# A nanobody against Streptomyces ribosomal protein L7/L12

A loop glutamate stood out on the target, Streptomyces ribosomal protein L7/L12, because the starting nanobody reached it with both an arginine and a tyrosine. All structures and binding effects described here came from computation, not measurement.

Target sequence: MSDEESTDYYTLLCDDPSHEVMLVNCGPREMDVILAVRKVTGHSLWHSRVLARQAPVTLLGGLCAYRAQSAVAVLQSAGARAEWRQEPEPGEHTAPSH

Starting nanobody: QVQLVESGGGLVQPGGSLRLSCAASGIIFRFNRAGWYRQAPGKQRELVARSYPDGTTTYADSVKGRFTISRDNDKSTVYLQMNSLKPEDTAVYYCNIRQYGGSDGEARDSWGQGTQVTVSS

Backbone model:
Amino acid sequence: MSDEESTDYYTLLCDDPSHEVMLVNCGPREMDVILAVRKVTGHSLWHSRVLARQAPVTLLGGLCAYRAQSAVAVLQSAGARAEWRQEPEPGEHTAPSH
Amino acid sequence: QVQLVESGGGLVQPGGSLRLSCAASGIIFRFNRAGWYRQAPGKQRELVARSYPDGTTTYADSVKGRFTISRDNDKSTVYLQMNSLKPEDTAVYYCNIRQYGGSDGEARDSWGQGTQVTVSS
């Protein structure tokens, strides 16, 4: 089994992609955090800067736990405070019907 | 502001197929979670399928193998292909979009108004 197949296999085993990553604050190394946000989200550098400056902010979701943990580790290595959590289900009374 | 326009519902015989569409405006679609929910009369709204930004999809057990969610990021549209329809699939189907990275820092859910699917002989 090749190493390329293990990445695809691991992705296929993700049965709970319901986690979100929150950037709580950037700490002292804002540019390093902006680059980390770009890396984990795939946004442009400009949008990543906007997101980082909105902290506390939910950066991304739809992740298996291991991907959420990895994103948090990347952000923390850049000096940020970051957390991951279970995505909430949409509430029935938050849907505008009018 | 986000607006969601659902289409594709209707009346179909058992075993038939329908394709639902949900066109979104006012968002950069590729960064968002998209999903379909349904609600039958007298029942709670339930998840049918989700599409995540990284391409991951999830399905309710009751529809696996019969329904397929897909998205077209260039058209900001999420689809639900429904095959082998059964009377128990009768419900109002709702599109849901969850935006990450909102201007106040919170993720936000938007809902369409719903489209009726009726499976009956």
């Amino acid at each position: 089994m090749s190493d390329e197949e293990s990445t695809d296999y691991y992705t296929l085993l993700c049965d709970d992609p319901s986690h979100e990553v929150m950037l709580v604050n950037c700490g002292p190394r804002e540019m390093d955090v902006i680059l980390a946000v770009r890396k984990v989200t795939g946004h442009s550098l400009w949008h990543s800067r906007v997101l980082a400056r909105q902290a506390p902010v939910t950066l991304l979701g739809g992740l298996c736990a291991y991907r959420a943990q990895s994103a948090v580790a990347v952000l923390q290595s850049a000096g940020a405070r970051a957390e991951w959590r279970q995505e909430p289900e949409p509430g029935e009374h938050t849907a505008p019907s009018h | 502001q986000v607006q969601l326009v659902e289409s594709g519902g209707g009346l179909v015989q058992p075993g038939g197929s329908l394709r639902l569409s949900c066109a979104a405006s006012g968002i950069i679609f590729r960064f968002n979670r998209a999903g379909w929910y349904r609600q039958a009369p007298g029942k709670q709204r339930e998840l049918v399928a989700r599409s995540y930004p990284d391409g991951t999809t999830t399905y309710a057990d009751s529809v696996k193998g019969r329904f397929t969610i897909s998205r077209d990021n260039d058209k900001s549209t999420v689809y639900l292909q429904m095959n082998s329809l059964k009377p128990e699939d009768t419900a109002v189907y709702y599109c849901n979009i969850r935006q990450y990275g909102g201007s106040d820092g919170e993720a936000r859910d938007s809902w369409g108004q719903g489209t009726q699917v009726t499976v009956s002989s």

With each chain numbered sequentially, that glutamate was Glu87, and its binder partners were Arg33 and Tyr100. The binder's Arg50 and Arg98 paired with the target's Glu89 and Glu20, while its CDR3 backbone hydrogen-bonded to a target strand at Thr58. The starting nanobody was the first running best.

## 1. I28Y+N96V+Y100R

In the I28Y+N96V+Y100R variant, predicted binding was far weaker than in the running best. No reliable pose emerged. Ile28 in CDR1 had lacked a steady contact, and Asn96 in CDR3 had only grazed the target's Pro90. Tyr100, however, had lain against the target's Leu60 and Gly61 while bonding to Glu87. Losing its ring was the likeliest cause, though it was not tested alone.

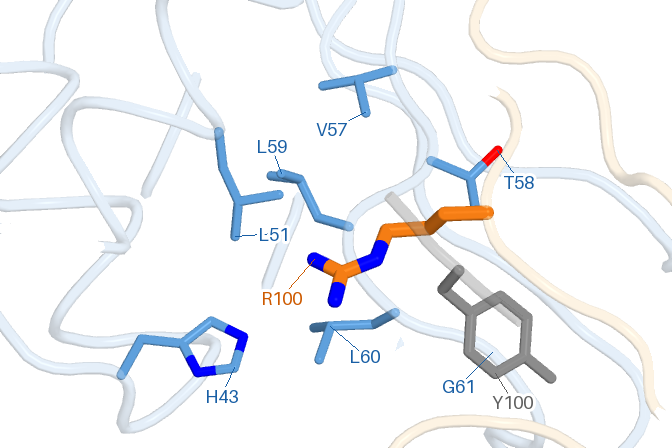
Y100R near the target's Thr58, Leu60 and Gly61, with the old side chain gray, the new one orange and target residues blue. Each close-up shows one of several predicted models, with close polar atoms joined by dashes; the description keeps to bonds found in a majority of the models.

## 2. R50L+G101K+G102Y

With R50L+G101K+G102Y, predicted affinity worsened, and the pose was uncertain. Leucine could not replace the salt bridge from CDR2 Arg50 to the target's Glu89. In CDR3, bulky residues displaced Gly101, which had bonded to the target's Thr58 backbone, and Gly102, which had brushed Gln54. Lost charge pairing or crowding could have been responsible.

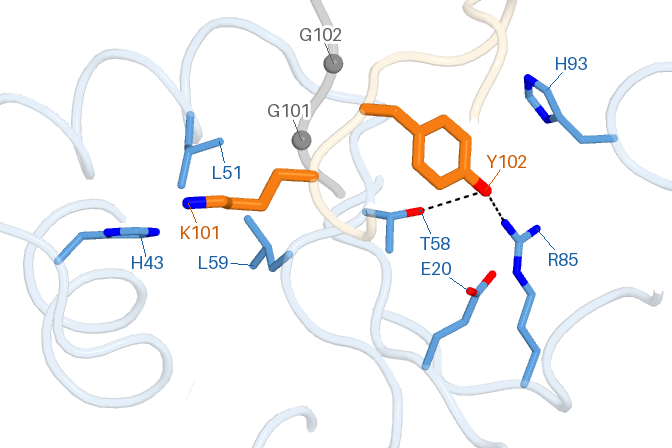
G101K and G102Y, with the target's Leu51, Thr58 and Leu59.

## 3. R33Y+R50K+R98L

Per the model, binding after R33Y+R50K+R98L moved sharply downward. The complex could not be placed with confidence. The binder's Arg33 (CDR1), Arg50 and Arg98 (CDR3) had each paired with a target glutamate, and only Lys50 retained a positive charge, probably too little for this acidic patch.

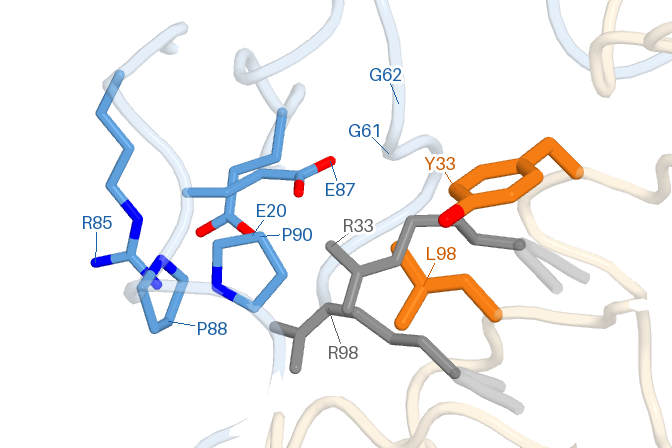
R33Y and R98L, with the target's Glu20, Glu87 and Pro88.

## 4. D104G

Introducing D104G gave tighter predicted binding. Asp104 in CDR3 had made no lasting contact, and glycine only skimmed the target's Pro56. The gains lay nearby: the binder's Gly105 bonded to the Pro56 backbone, Gly102 bonded to Gln54, and Tyr100 settled against Thr58. Glycine's flexibility probably let the loop fit the strand more closely. This variant became the running best.

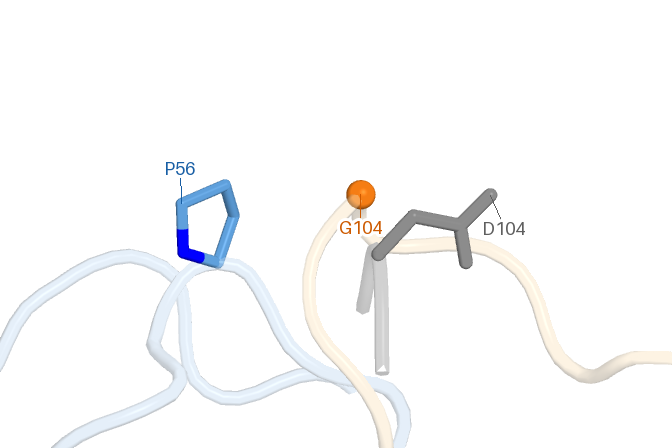
D104G beside the target's Pro56.

## 5. Y52T+G102L+E106R

Y52T+G102L+E106R strengthened predicted binding. In CDR2, Thr52 kept tyrosine's contact with the target's Gly62 but gave up Pro17. In CDR3, Leu102 traded the Gln54 hydrogen bond for light contacts with Gln54 and Val57. Arg106 grazed the target's Thr58 and His98, whereas glutamate had paired with Arg85 but sat near the like-charged Glu20.

The binder's Arg98 also left Glu20 and the repelling Arg85 to bind Glu87 and the Pro88 backbone, and Tyr100 gained a bond to the Gly62 backbone. Better charge matching may have helped, but no mutation could be credited alone. All three were carried forward.

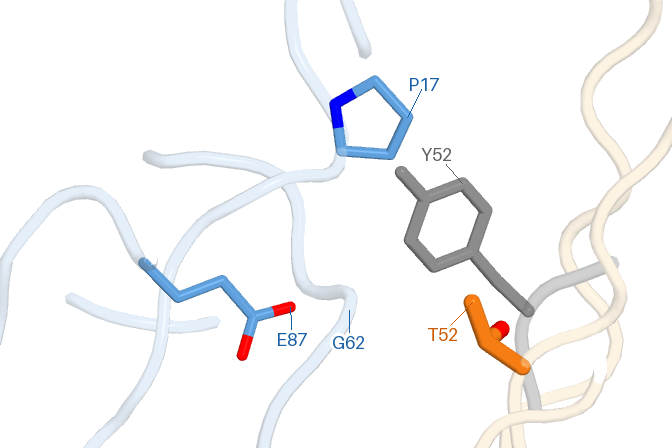
Y52T, with the target's Pro17, Gly62 and Glu87.

## 6. F31M+R98G+R106K

The F31M+R98G+R106K variant was predicted to bind much more weakly than the running best. Its pose was unresolved. Phe31 in CDR1 had rested on the target's Gly42 and His43, and Lys106 preserved a lightly engaged charge. Gly98 could not replace arginine's salt bridge to Glu87 or its bond to Pro88, plausibly the greatest loss.

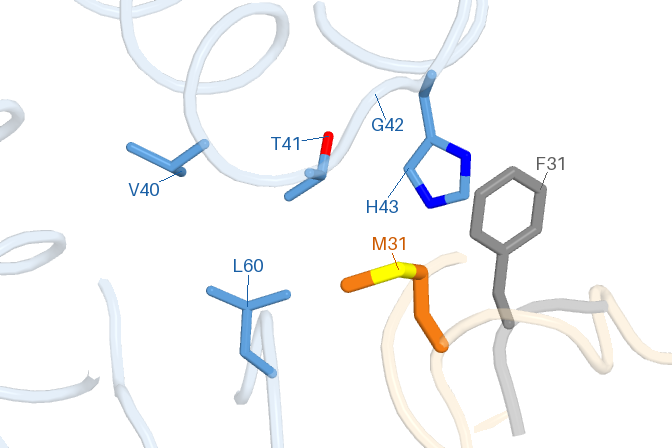
F31M beside the target's Thr41, Gly42 and His43.

## 7. G101L

With G101L, computed affinity worsened greatly. No dependable pose remained. The binder's Gly101 had been bonded, backbone to backbone, to the target's Thr58. Such a close approach may have left no room for a side chain, or required backbone angles that favor glycine.

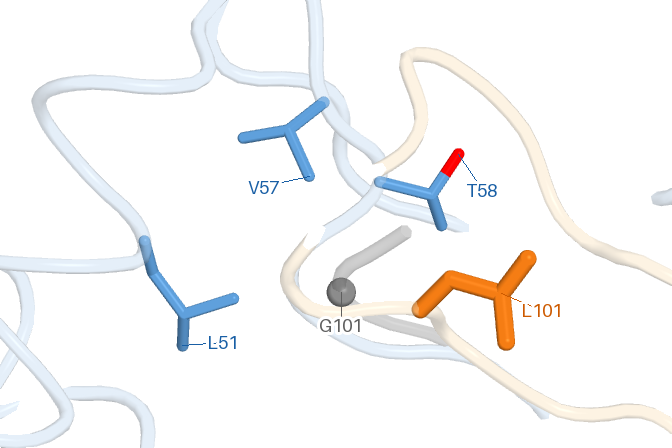
G101L, with the target's Leu51, Val57 and Thr58.

## 8. R33N+R98Y

Modelled binding after R33N+R98Y moved far downward. The model found no convincing arrangement. Both binder arginines had formed salt bridges with the target's Glu87. Asparagine and tyrosine can donate hydrogen bonds, but neither offers a countercharge, which probably mattered here.

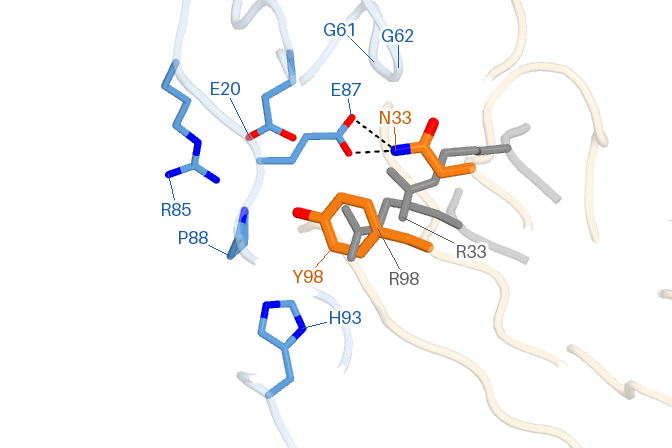
R98Y and R33N, with the target's Glu20, Glu87 and Pro88.

## 9. T52D+R106I

Introducing T52D+R106I gave much looser predicted binding. The binder's Asp52 still met the target's Gly62, Ile106 still grazed Thr58 but not His98, and Tyr100 lost its Gly62 bond. These small changes did not explain so large a drop. Both mutations made the binder more negative, which may have suited the acidic site poorly.

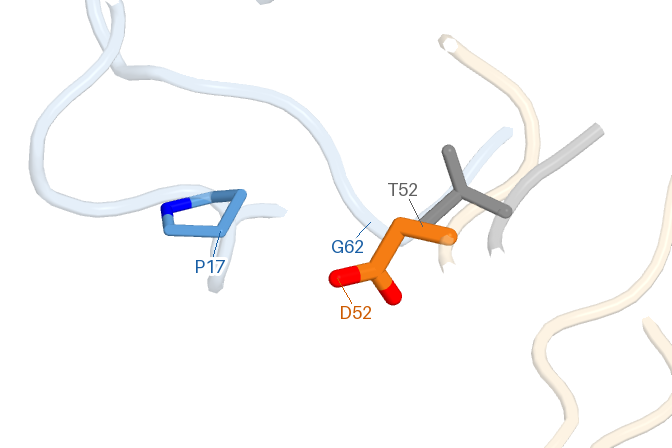
T52D beside the target's Pro17 and Gly62.

## 10. R33K+D109G

R33K+D109G greatly weakened predicted binding. The binder's Lys33 kept the salt bridge to Glu87, but Gly109 in CDR3 lost aspartate's contact with the target's Pro90. The pose shifted, and the binder's Arg98 released the Pro88 backbone and regained Glu20. Preserving the charge at position 33 was evidently insufficient in this combination.

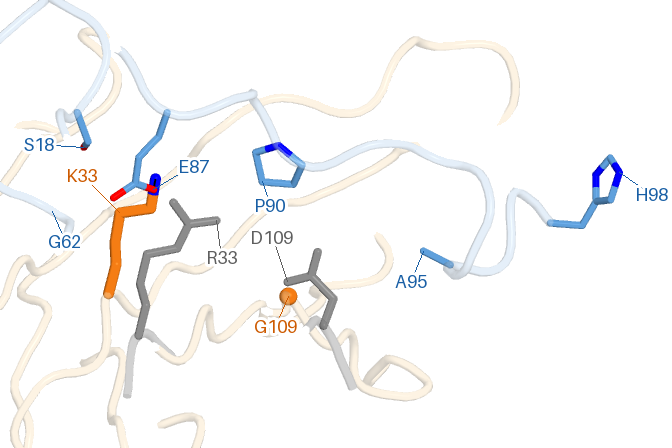
R33K and D109G, with the target's Glu87 and Pro90.

## 11. R33Q+D109I

In the R33Q+D109I variant, the modelled interaction was weaker than in the running best. The binder's Gln33 made a neutral hydrogen bond to Glu87 in place of the salt bridge, and Tyr100 lost its Gly62 bond. Ile109 maintained contact with the target's Pro90, perhaps explaining why the decline was milder than with R33K+D109G.

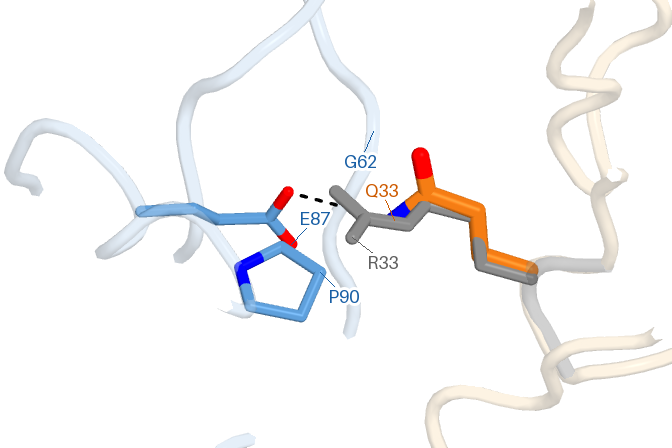
R33Q, with the target's Gly62, Glu87 and Pro90.

## 12. G101S

With G101S, predicted affinity fell steeply. The pose again became uncertain. Even a small, polar side chain was poorly tolerated where the binder met the target's Thr58 backbone. Together with G101L, this suggested a need for glycine itself.

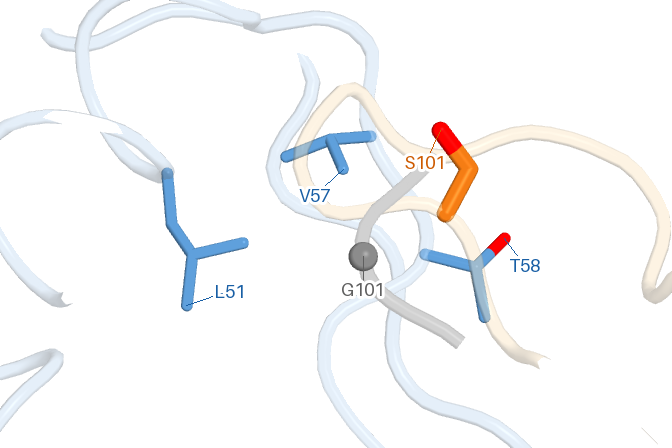
G101S laid onto the earlier design's pose, with the target's Leu51, Val57 and Thr58.

## 13. T56S+L102I

Per the model, binding after T56S+L102I moved upward. Ser56 in CDR2 sat more snugly against the target's Pro17 than threonine had. The binder's Ile102 lightly touched Pro56, Val57 and Thr58, where leucine had brushed Gln54 and Val57. Either adjustment could have improved the fit. Tyr100 lost its Gly62 bond here too, so that bond appeared dispensable. This variant became the running best.

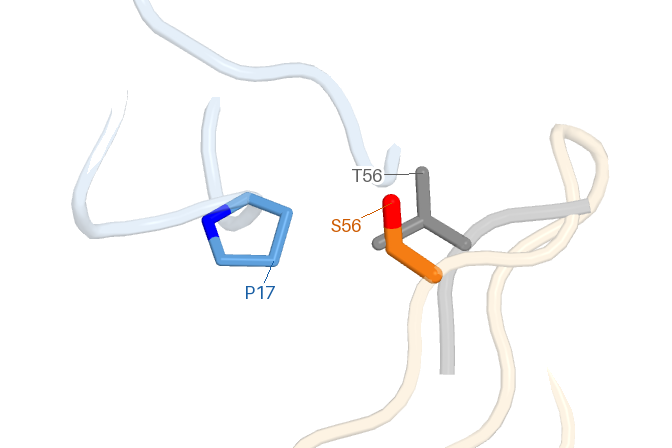
T56S beside the target's Pro17.

## 14. R30W+Y100L

Introducing R30W+Y100L gave far looser predicted binding. No trustworthy pose was found. Arg30 in CDR1 had only skimmed the target's Gly42, whereas Tyr100 had spanned Thr58, Leu60, Gly61 and Glu87. Leucine, like arginine earlier, lacked the flat ring and its hydroxyl. That was the probable cause, although the bulky Trp30 could have contributed.

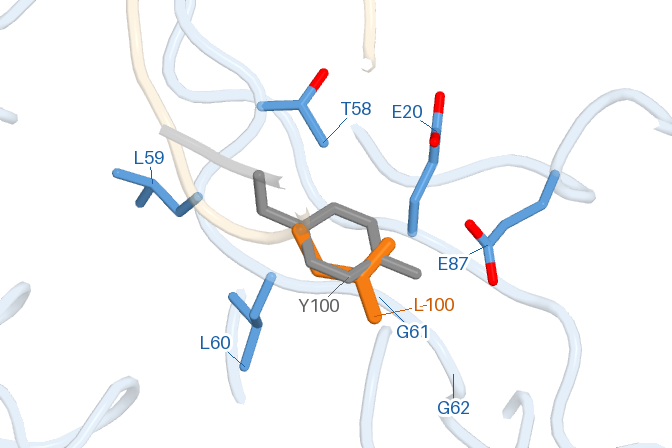
Y100L laid onto the earlier design's pose, with the target's Thr58, Leu60, Gly61 and Glu87.

## 15. N96S

N96S weakened predicted binding. Both asparagine and serine at this CDR3 position barely reached the target's Pro90, so the contacts did not explain the result. Asn96 may have helped support the binder's own loop.

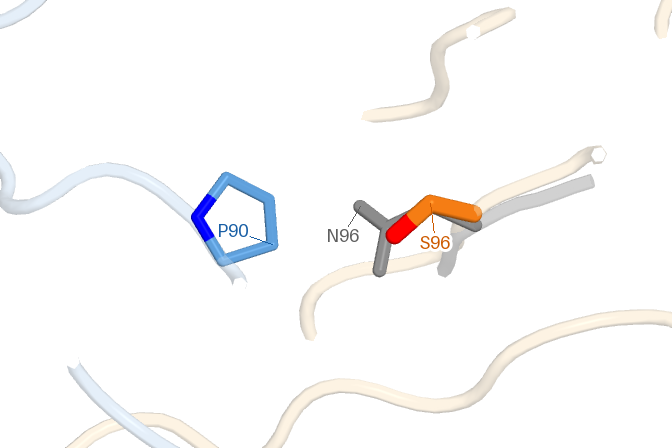
N96S near the target's Pro90.

## 16. R98K+G105F

The R98K+G105F variant was predicted to bind far more weakly than the running best. The binder's Lys98 kept the Glu87 salt bridge but not the bond to the Pro88 backbone. Phe105 gained nonpolar contacts with the target's Met22, Val24 and Pro56, yet lost glycine's backbone bonds to Pro56 and Thr58. The binder's Phe31 also slipped off Gly42. The added packing apparently could not repay the lost hydrogen bonds.

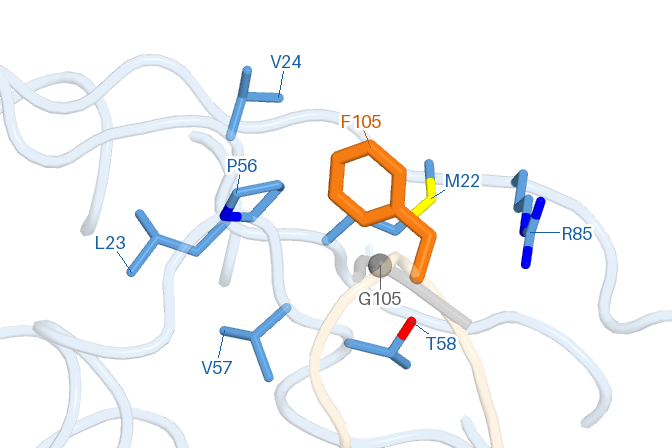
G105F, with the target's Met22, Val24, Pro56 and Thr58.

## What the target wants

The best design overall carried Y52T+T56S+G102I+D104G+E106R. It had a confidently modelled interface and was predicted to bind far better than the starting nanobody.

Final nanobody: QVQLVESGGGLVQPGGSLRLSCAASGIIFRFNRAGWYRQAPGKQRELVARSTPDGSTTYADSVKGRFTISRDNDKSTVYLQMNSLKPEDTAVYYCNIRQYGISGGRARDSWGQGTQVTVSS

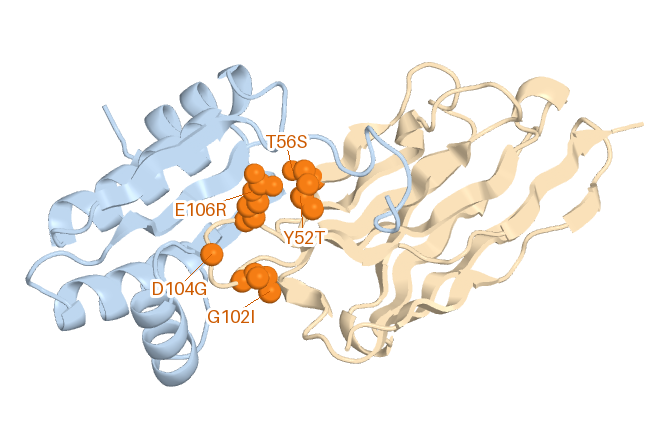
The final complex, with the target pale blue, the binder pale orange and side chains that differ from the start as orange spheres.

The predictions favored a flexible CDR3 that hydrogen-bonded through its backbone to the target's Pro56 and Thr58, with glycines at binder positions 101, 104 and 105. Single mutations supported Gly101 and Gly104 directly, as they did the lightly engaged Asn96.

Evidence elsewhere came from combined mutations and modelled contacts. The target's Glu87 was best served by binder Arg33, Arg98 and Tyr100, whose ring also covered the strand, and Glu89 by Arg50. Binder Phe31 lay against Gly42 and His43, while Tyr37, Asp109 and Trp111 gathered around Pro90. The small Thr52 and Ser56 suited the target's Gly62 and Pro17, and Ile102 and Arg106 fitted at the interface's edge.

The predictions argued against adding side chains at binder positions 101 or 105, replacing Tyr100, removing the side chain at 109, or making the binder more negative. They also disfavored exchanging the glutamate-binding arginines, even for lysine.